# Antibody swaps against an archaeal SCP2 domain protein

The target is an SCP2 domain-containing protein, or one domain of it, from a Candidatus Lokiarchaeota archaeon: MMIDSNRISVILQSLESTDEQFKASINKIMKIGLEIANNSEDFIDEMACYDDFICHVYVKDLDFNLWIHHEHKRLSFNTNYYEEHSNDIRIVHFILKKDILKKIIHRKMSASEAYMKGFIDIEGNIADAMMIKNMLQYFFKLLARVVLN

The starting antibody Fv is: VH: DVQLQESGPSLVKPSQTLSLTCSVTGDSITSDDWSWIRKFPGNRLEYMGFVNSLGKALYNPSLKSRISITRDTSKNQYYLDLNSVTTEDTATYYCANDDGDYWGQGTLVTVSA VL: DIVLTQSPATLSVTPGNSVSLSCRASQSVKIFLHWYQQKSHESPRLLIKYANIRASGIPSRFSGSGSGTDFTLSINSVETEDFGMYFCQQITTFPLTFGGGTKLEIK

A model of the two together, with the target as the first chain:
């Protein structure tokens, strides 16, 4: 029985269900979030301070991949198992468990806090990882403002 | 490009079940959420419910147990069943994706004795 | 249910002039409001997403503004093809609801 009839809340509640519902909910959240972010002048201005990059989020206990691309101030994503890219591409991998990603999405833990506590493993250039971490914090703040309140 | 097409009867008798099909081409129905919306005489639009990318549905409470939205991924179709119809269910029925980017052409269903 | 009140019910305009259509929600829907156009014998066409984002292929003369409870669809230099019905839709609270519509007609 559904307790909350808010459509956004329904998507967020699906994060608590099966692993397949979790993956579907991530896809939906990313689709909505990136559309809003790519049309937010404040976010675009923030992204103008960054070079193009690939942010790979790997949910290791689900073997689930989220590839976020920044190209010319615009973000895109996919959930393919693999991506082929050149050796020169700026890429950072963020590796975490399902429960940690859920906490970040529900605002129970910040991305910065999760990293500081060792819940996120990072592979790639450290300076790039810090840049992308700041972008992710800004993205989640934007989502919280427009999706959650 | 994505296209949606409603099909089903144009006339249904009171107390019967209204059954409609939405055929989707150009994308897999597992890639999105899919909705049914109806437009009553007098230009009032009502959102009836949706089925998500995993086949789970959520319905407008005003329709309660009368409504069922299901899908068949092998046919790339999703369906509306509305039980126990009355003349008040006379409307043009649309299928659409969740984002509202793609709509079917609409099908008028008249409920009449 | 969230009630969306659109005004005016009918708006007569000479092509070339600009207009604004109002949608007011009975409670905050934040930015989760869409605008649709529906011409006679056609399906609704999405114009504006999330209060102010133009949908793909929508001419720049259409723009949306507002947040919370008060929203505006603006059409600069109305063209003959713009006449028809306009509906707002809130997408924050289930059941999703539509406004009663504004008819834009030639003066």
């Amino acid at each position: 029985m559904m307790i909350d009839s808010n459509r956004i809340s329904v998507i967020l509640q699906s994060l608590e269900s099966t692993d397949e519902q979790f993956k579907a909910s991530i896809n939906k959240i990313m689709k909505i979030g990136l559309e809003i972010a790519n049309n937010s002048e404040d976010f675009i201005d923030e992204m103008a301070c960054y070079d193009d990059f690939i942010c790979h989020v790997y949910v290791k206990d689900l073997d689930f991949n989220l590839w976020i691309h920044h190209e010319h101030k615009r973000l895109s994503f996919n959930t393919n198992y693999y991506e082929e890219h050149s050796n020169d591409i700026r890429i950072v991998h963020f590796i975490l468990k399902k429960d940690i990603l859920k906490k970040i999405i529900h605002r129970k833990m910040s991305a910065s806090e999760a990293y500081m506590k060792g819940f996120i493993d990072i592979e790639g250039n450290i300076a790039d990882a810090m840049m992308i971490k700041n972008m992710l914090q800004y993205f989640f703040k934007l989502l919280a403002r427009v999706v959650l309140n | 490009d994505v296209q949606l097409q409603e099909s089903g009867p144009s006339l249904v008798k009171p107390s019967q079940t209204l059954s409609l099909t939405c055929s989707v081409t150009g994308d897999s129905i597992t890639s999105d959420d899919w909705s049914w919306i109806r437009k009553f005489p007098g230009n009032r639009l009502e959102y009836m419910g949706f089925v998500n990318s995993l086949g789970k549905a959520l319905y407008n409470p005003s329709l309660k147990s009368r409504i069922s939205i299901t899908r068949d991924t092998s046919k790339n179709q999703y369906y509306l069943d509305l039980n126990s119809v009355t003349t008040e269910d006379t409307a043009t029925y649309y299928c659409a994706n969740d984002d509202g980017d793609y709509w079917g052409q609409g099908t008028l269903v008249t409920v009449s004795a | 249910d969230i009630v969306l009140t659109q005004s005016p019910a009918t708006l007569s305009v000479t092509p070339g002039n600009s207009v604004s259509l109002s949608c007011r929600a009975s409670q905050s829907v934040k930015i989760f409001l869409h605008w649709y156009q529906q011409k006679s014998h056609e399906s609704p066409r999405l114009l504006i997403k999330y209060a102010n984002i133009r949908a793909s292929g929508i001419p720049s003369r259409f723009s949306g503004s507002g947040s919370g409870t008060d929203f505006t669809l603006s059409i600069n230099s109305v063209e003959t093809e713009d006449f028809g019905m306009y509906f707002c839709q809130q997408i924050t609270t289930f059941p999703l609801t539509f406004g009663g519509g504004t008819k834009l007609e030639i003066k």

The site is mostly helical. The heavy chain (HC) faces basic Arg7, Lys28 and Lys31, while the light chain (LC) covers hydrophobic Ile8, Ile32, Ile36, Val146 and Val147, plus Glu35 and the Ser5–Asn6 loop. Antibody residues carry HC or LC and are numbered sequentially along each chain; unprefixed residues are the target's.

All structures and binding effects here are computed, not measured. Each mutant is compared with the parent, the best design so far.

## HC Asn52→Ser and LC Lys30→Val

What do these CDR-H2 and CDR-L1 swaps do together? The mutant is far less likely to bind, by the model, and has no reliable pose. In the parent, HC Asn52 only grazes Gln21, while LC Lys30 hydrogen-bonds to the Val147 backbone and lies against Asn149. Valine's side chain cannot donate that bond, a plausible cost, though neither swap is isolated.

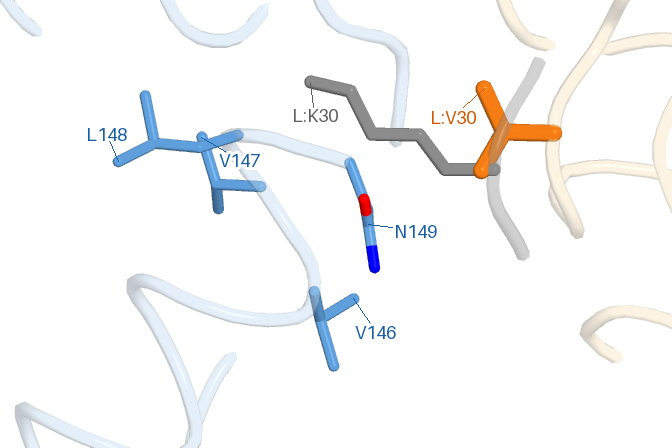
LC Lys30→Val near Val147 and Asn149, with the old side chain gray, the new one orange and target residues blue. In every panel, a dashed line is a polar contact in that particular model; the text follows the consensus of the predictions, so the two can differ.

## LC Lys49→Tyr

How does an aromatic ring fare at this framework position? It is predicted to weaken binding greatly, leaving the pose uncertain. LC Lys49 rests against Glu35 and forms a salt bridge with it. Neutral tyrosine cannot supply that charge pairing, which probably explains the drop.

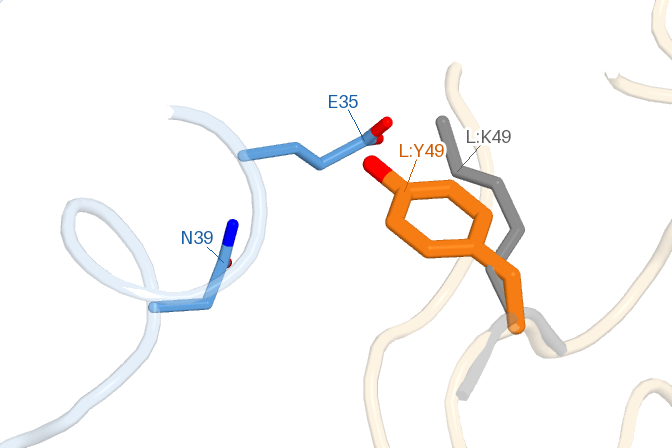
LC Lys49→Tyr overlaid on the parent's pose, beside Glu35 and Asn39.

## HC Asp98→Glu

What follows from lengthening this CDR-H3 acid? The modelled interaction gets stronger, and the mutant becomes the parent. HC Asp98 pairs with Arg7, whereas glutamate, a methylene longer, also reaches Lys28. That reach likely accounts for the gain. Elsewhere, LC Ile53 meets Glu35 and HC Leu58 leaves Val10.

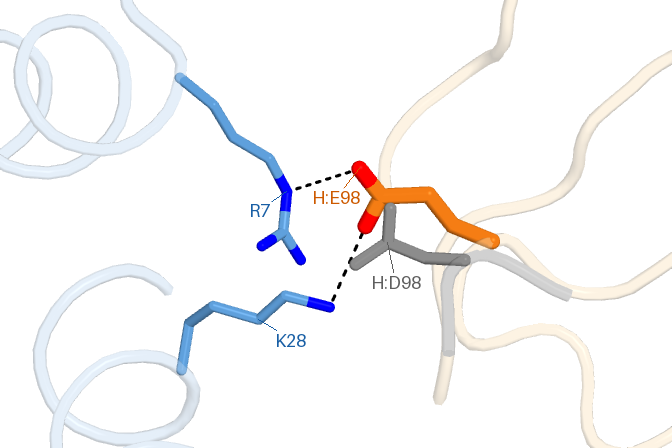
HC Asp98→Glu with Arg7 and Lys28.

## LC Thr93→Asp

How does an acid do here in CDR-L3? The swap is computed to be unfavorable and is dropped. LC Thr93 sits against Ser5, while aspartate only brushes Ser5, Asn6 and Arg7. In this parent, it may give up a close fit without finding a partner for its charge.

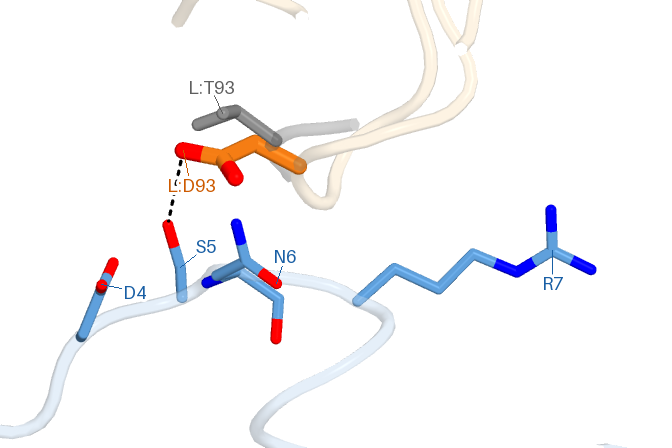
LC Thr93→Asp beside Ser5, Asn6 and Arg7.

## HC Glu98→Gln

What happens when this acid becomes an amide? The model makes binding far less likely and finds no dependable pose. Glutamine has glutamate's length but no charge, so it cannot keep the salt bridges to Arg7 and Lys28. Reach alone appears insufficient.

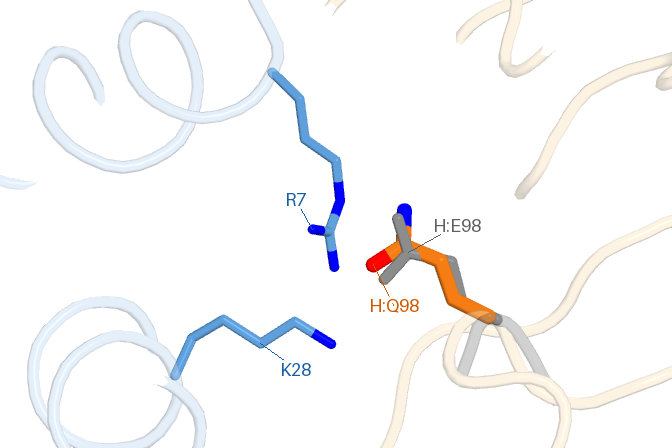
HC Glu98→Gln overlaid on the parent's pose, near Arg7 and Lys28.

## LC Phe94→Tyr

What does a hydroxyl on this CDR-L3 ring change? It is predicted to strengthen binding, and the swap is carried forward. Both residues make a backbone-to-backbone hydrogen bond with Ser5, but phenylalanine lies against Ser5 and Arg7, and tyrosine against Arg7 and Val10. The ring may sit better toward the helix; no hydrogen bond from the hydroxyl is seen.

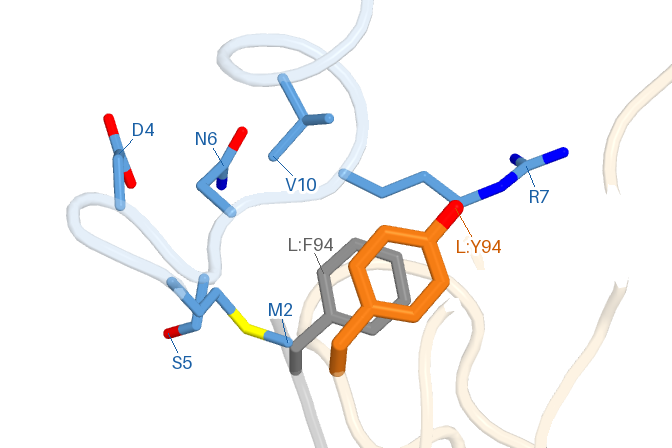
LC Phe94→Tyr among Ser5, Arg7 and Val10.

## LC Thr93→Ile

How does a hydrophobic side chain compare here? Predicted binding is about the same, so the parent stays. LC Thr93 now only skims Ser5, Asn6 and Arg7, while isoleucine settles against Asn6. HC Tyr59 also gains contact with Met1, but LC Tyr50 loses Ile32, so the changes may cancel.

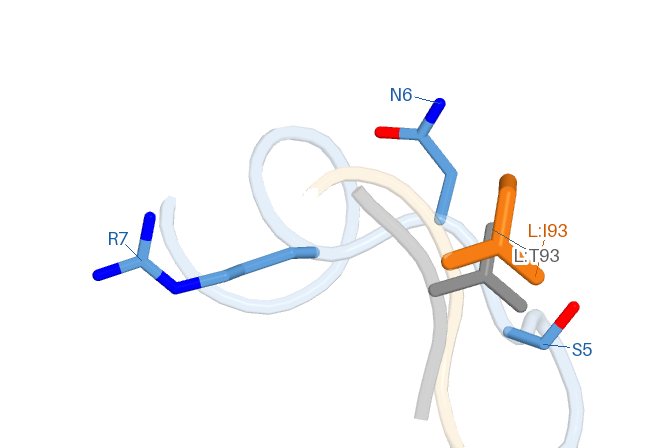
LC Thr93→Ile beside Ser5, Asn6 and Arg7.

## HC Glu98→Arg

What comes of reversing this charge? The swap is computed to be highly unfavorable, with no trustworthy pose. Glutamate bridges Arg7 and Lys28, which would presumably repel arginine. Together with the glutamine mutant, this points to a need for negative charge.

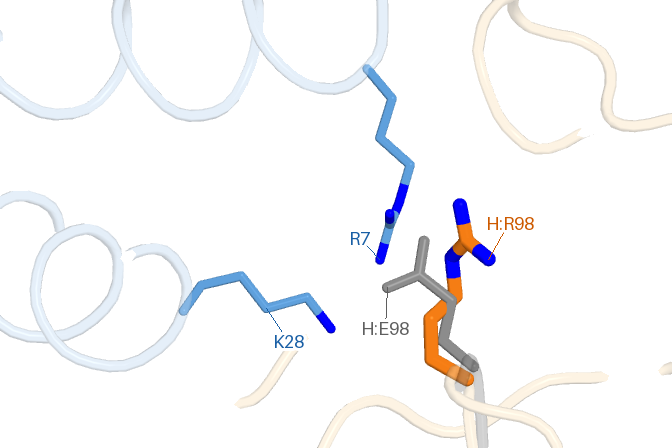
HC Glu98→Arg overlaid on the parent's pose, near Arg7 and Lys28.

## HC Asp99→Gln and LC Ile31→Leu

How do an amide in CDR-H3 and an isomer in CDR-L1 combine? The modelled interaction gets much weaker. HC Asp99 forms salt bridges with Arg7 and Lys28, whereas glutamine scarcely reaches them or Lys31. LC Leu31 keeps isoleucine's contact with Val146 but loses Ile36. LC Phe32 also leaves Ile8, though LC Lys49 gains packing on Glu35. Lost charge and looser hydrophobic packing could both contribute.

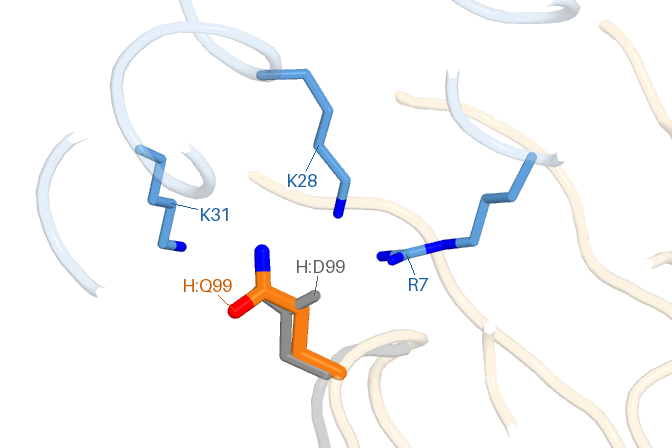
HC Asp99→Gln with Arg7, Lys28 and Lys31.

## LC Asn52→Trp

What does a large ring do in CDR-L2? By the model, this mutant is more likely to bind, and it becomes the parent. LC Asn52 has no lasting target contact, but tryptophan hydrogen-bonds to the Asn39 backbone. The indole probably spans a gap that asparagine cannot. LC Lys49 also gains packing against Glu35.

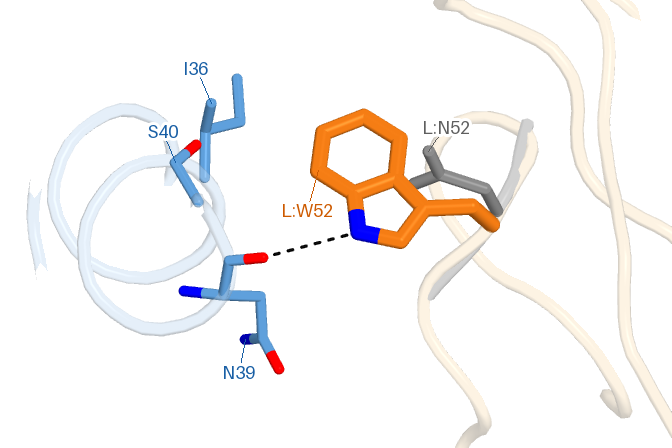
LC Asn52→Trp near Ile36, Asn39 and Ser40.

## HC Leu54→Val and LC Thr92→Ser

What results from trimming side chains in CDR-H2 and CDR-L3? The pair is computed to be favorable, and both swaps are kept. HC Val54 retains leucine's contact with Glu20 but not Gln21, while LC Ser92 preserves threonine's backbone hydrogen bond with Arg7. Elsewhere, HC Asp32 gains a salt bridge to Lys31. Smaller side chains may let the antibody settle differently, but neither swap can be credited alone.

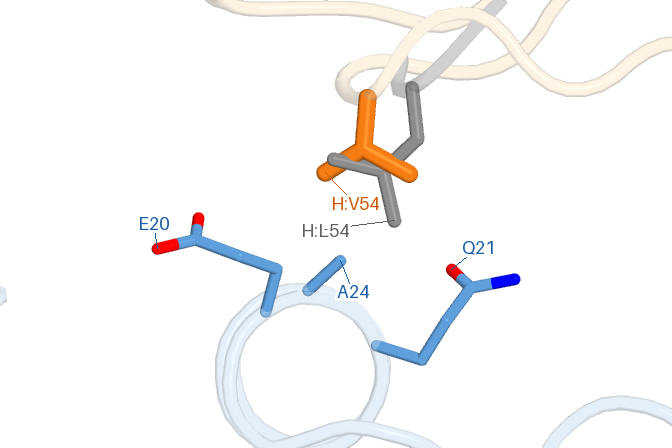
HC Leu54→Val near Glu20, Gln21 and Ala24.

## LC Ile91→Thr and LC Leu96→Phe

How do these CDR-L3 swaps play out? The modelled interaction is essentially unchanged, and neither is kept. Both original residues hardly reach Arg7, whereas LC Thr91 hydrogen-bonds to it and LC Phe96 lies against it. These added contacts do not explain the flat result.

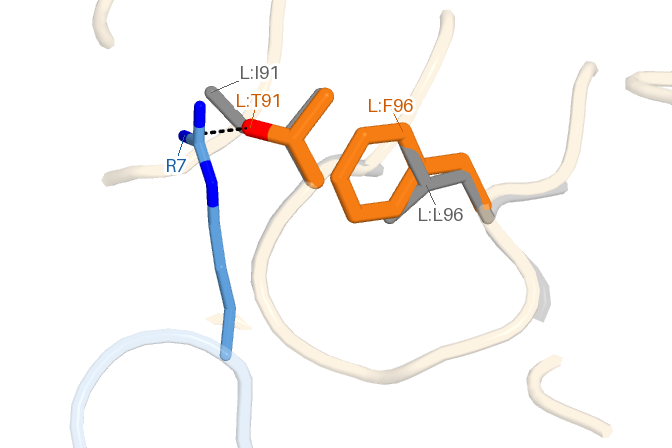
LC Ile91→Thr and LC Leu96→Phe around Arg7.

## LC Lys30→Asn and LC Thr93→Asp

What happens with an amide in CDR-L1 and an acid in CDR-L3? Predicted binding holds about level, and the parent stands. LC Asn30 hydrogen-bonds to the Val146 backbone, replacing lysine's bond to Val147 and its packing on Val147 and Asn149. LC Asp93 keeps threonine's contact with Ser5 and hydrogen-bonds to Ser5 and Asn6, while LC Trp52 gains packing on Asn39. Aspartate's earlier penalty therefore seems to depend on its surroundings.

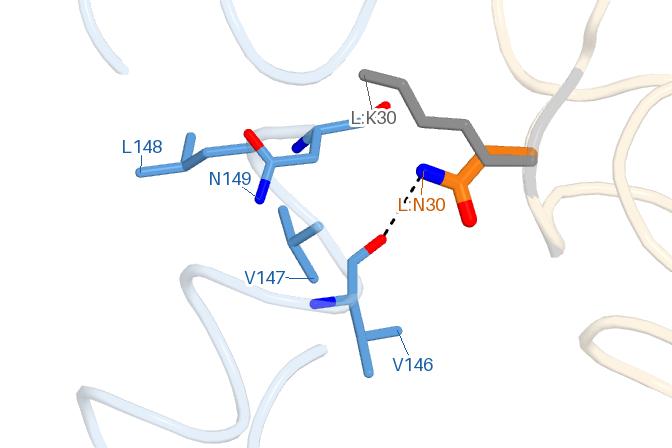
LC Lys30→Asn beside Val146, Val147 and Asn149.

## HC Ser53→Gly and LC Tyr50→Leu

What do these CDR-H2 and CDR-L2 swaps bring? They are predicted to weaken binding and are set aside. Glycine loses serine's faint touch on Ala24. LC Tyr50 covers Ile32, Glu35 and Ile36, while leucine reaches only Ile36, although LC Trp52 gains packing on Asn39. Losing the broad ring is the likelier cause, but added flexibility from glycine could also matter.

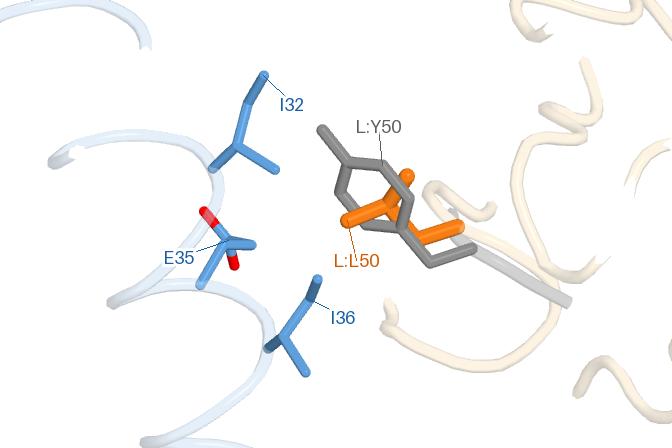
LC Tyr50→Leu with Ile32, Glu35 and Ile36.

## LC Lys30→Asn

How does this swap behave alone? The mutant is about as likely to bind as the parent, by the model, so lysine stays. Asparagine again trades the contacts with Val147 and Asn149 for a hydrogen bond to the Val146 backbone. A donor may matter more here than positive charge.

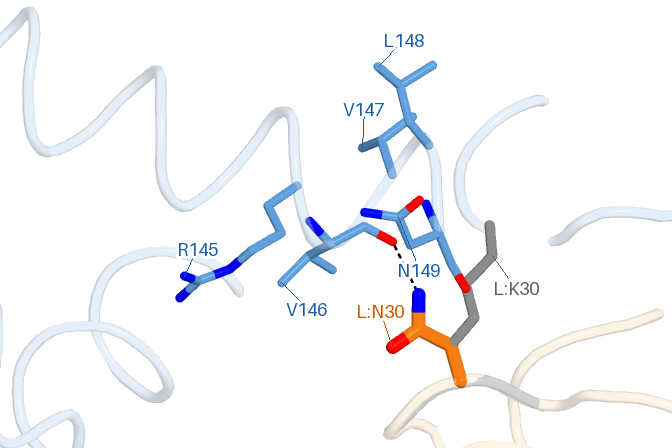
LC Lys30→Asn beside Val146, Val147 and Asn149.

## HC Asn52→Tyr

What does a ring change at this CDR-H2 position? The swap is computed to be roughly neutral and is not kept. Asparagine grazes Gln21 and tyrosine grazes Val10, so neither seems to contribute much. LC Trp52 gains packing on Asn39, while HC Asp32 loses its salt bridge to Lys31.

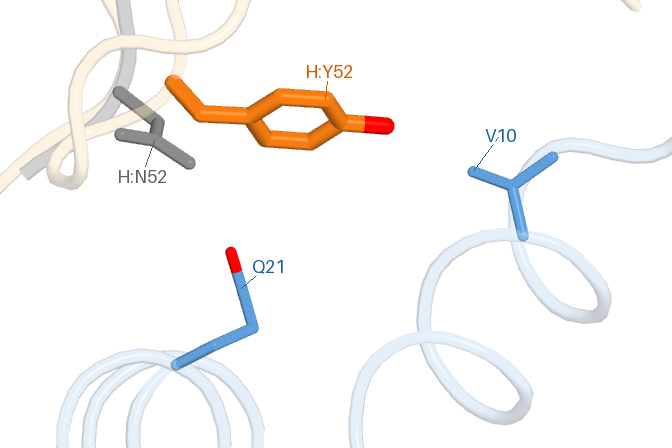
HC Asn52→Tyr near Val10 and Gln21.

## What the predictions favor

The best design carries HC Leu54→Val, HC Asp98→Glu, LC Asn52→Trp, LC Thr92→Ser and LC Phe94→Tyr. It has a confidently modelled interface and is predicted to be far more likely to bind than the start.

Its sequence is: VH: DVQLQESGPSLVKPSQTLSLTCSVTGDSITSDDWSWIRKFPGNRLEYMGFVNSVGKALYNPSLKSRISITRDTSKNQYYLDLNSVTTEDTATYYCANEDGDYWGQGTLVTVSA VL: DIVLTQSPATLSVTPGNSVSLSCRASQSVKIFLHWYQQKSHESPRLLIKYAWIRASGIPSRFSGSGSGTDFTLSINSVETEDFGMYFCQQISTYPLTFGGGTKLEIK

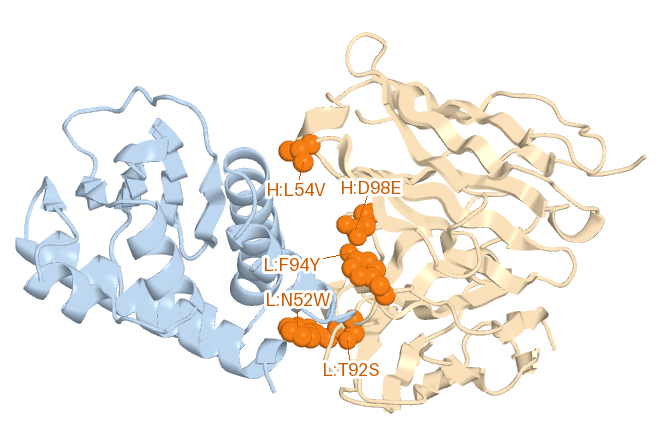
The final complex, with the target pale blue, the antibody pale orange and side chains that differ from the start as orange spheres.

The predictions favor acids facing Arg7, Lys28 and Lys31, most clearly glutamate at HC 98, alongside aspartates at HC 32, 33 and 99. Glu35 is best met by LC Lys49. The hydrophobic patch suits LC Ile31, LC Phe32 and LC Tyr50, though these are not tested by single swaps.

At the edges, the model favors LC Trp52 reaching the Asn39 backbone, LC Tyr94 against Arg7 and Val10, and apparently a hydrogen-bond donor at LC 30. Smaller residues at HC 54 and LC 92 help as a pair, with CDR-L3 keeping its backbone bonds to Ser5 and Arg7.

The predictions argue against neutralizing or reversing the CDR-H3 acids, removing the charge at LC 49, or thinning the hydrophobic cover. Added contacts around LC 91, 93 and 96 bring no predicted gain.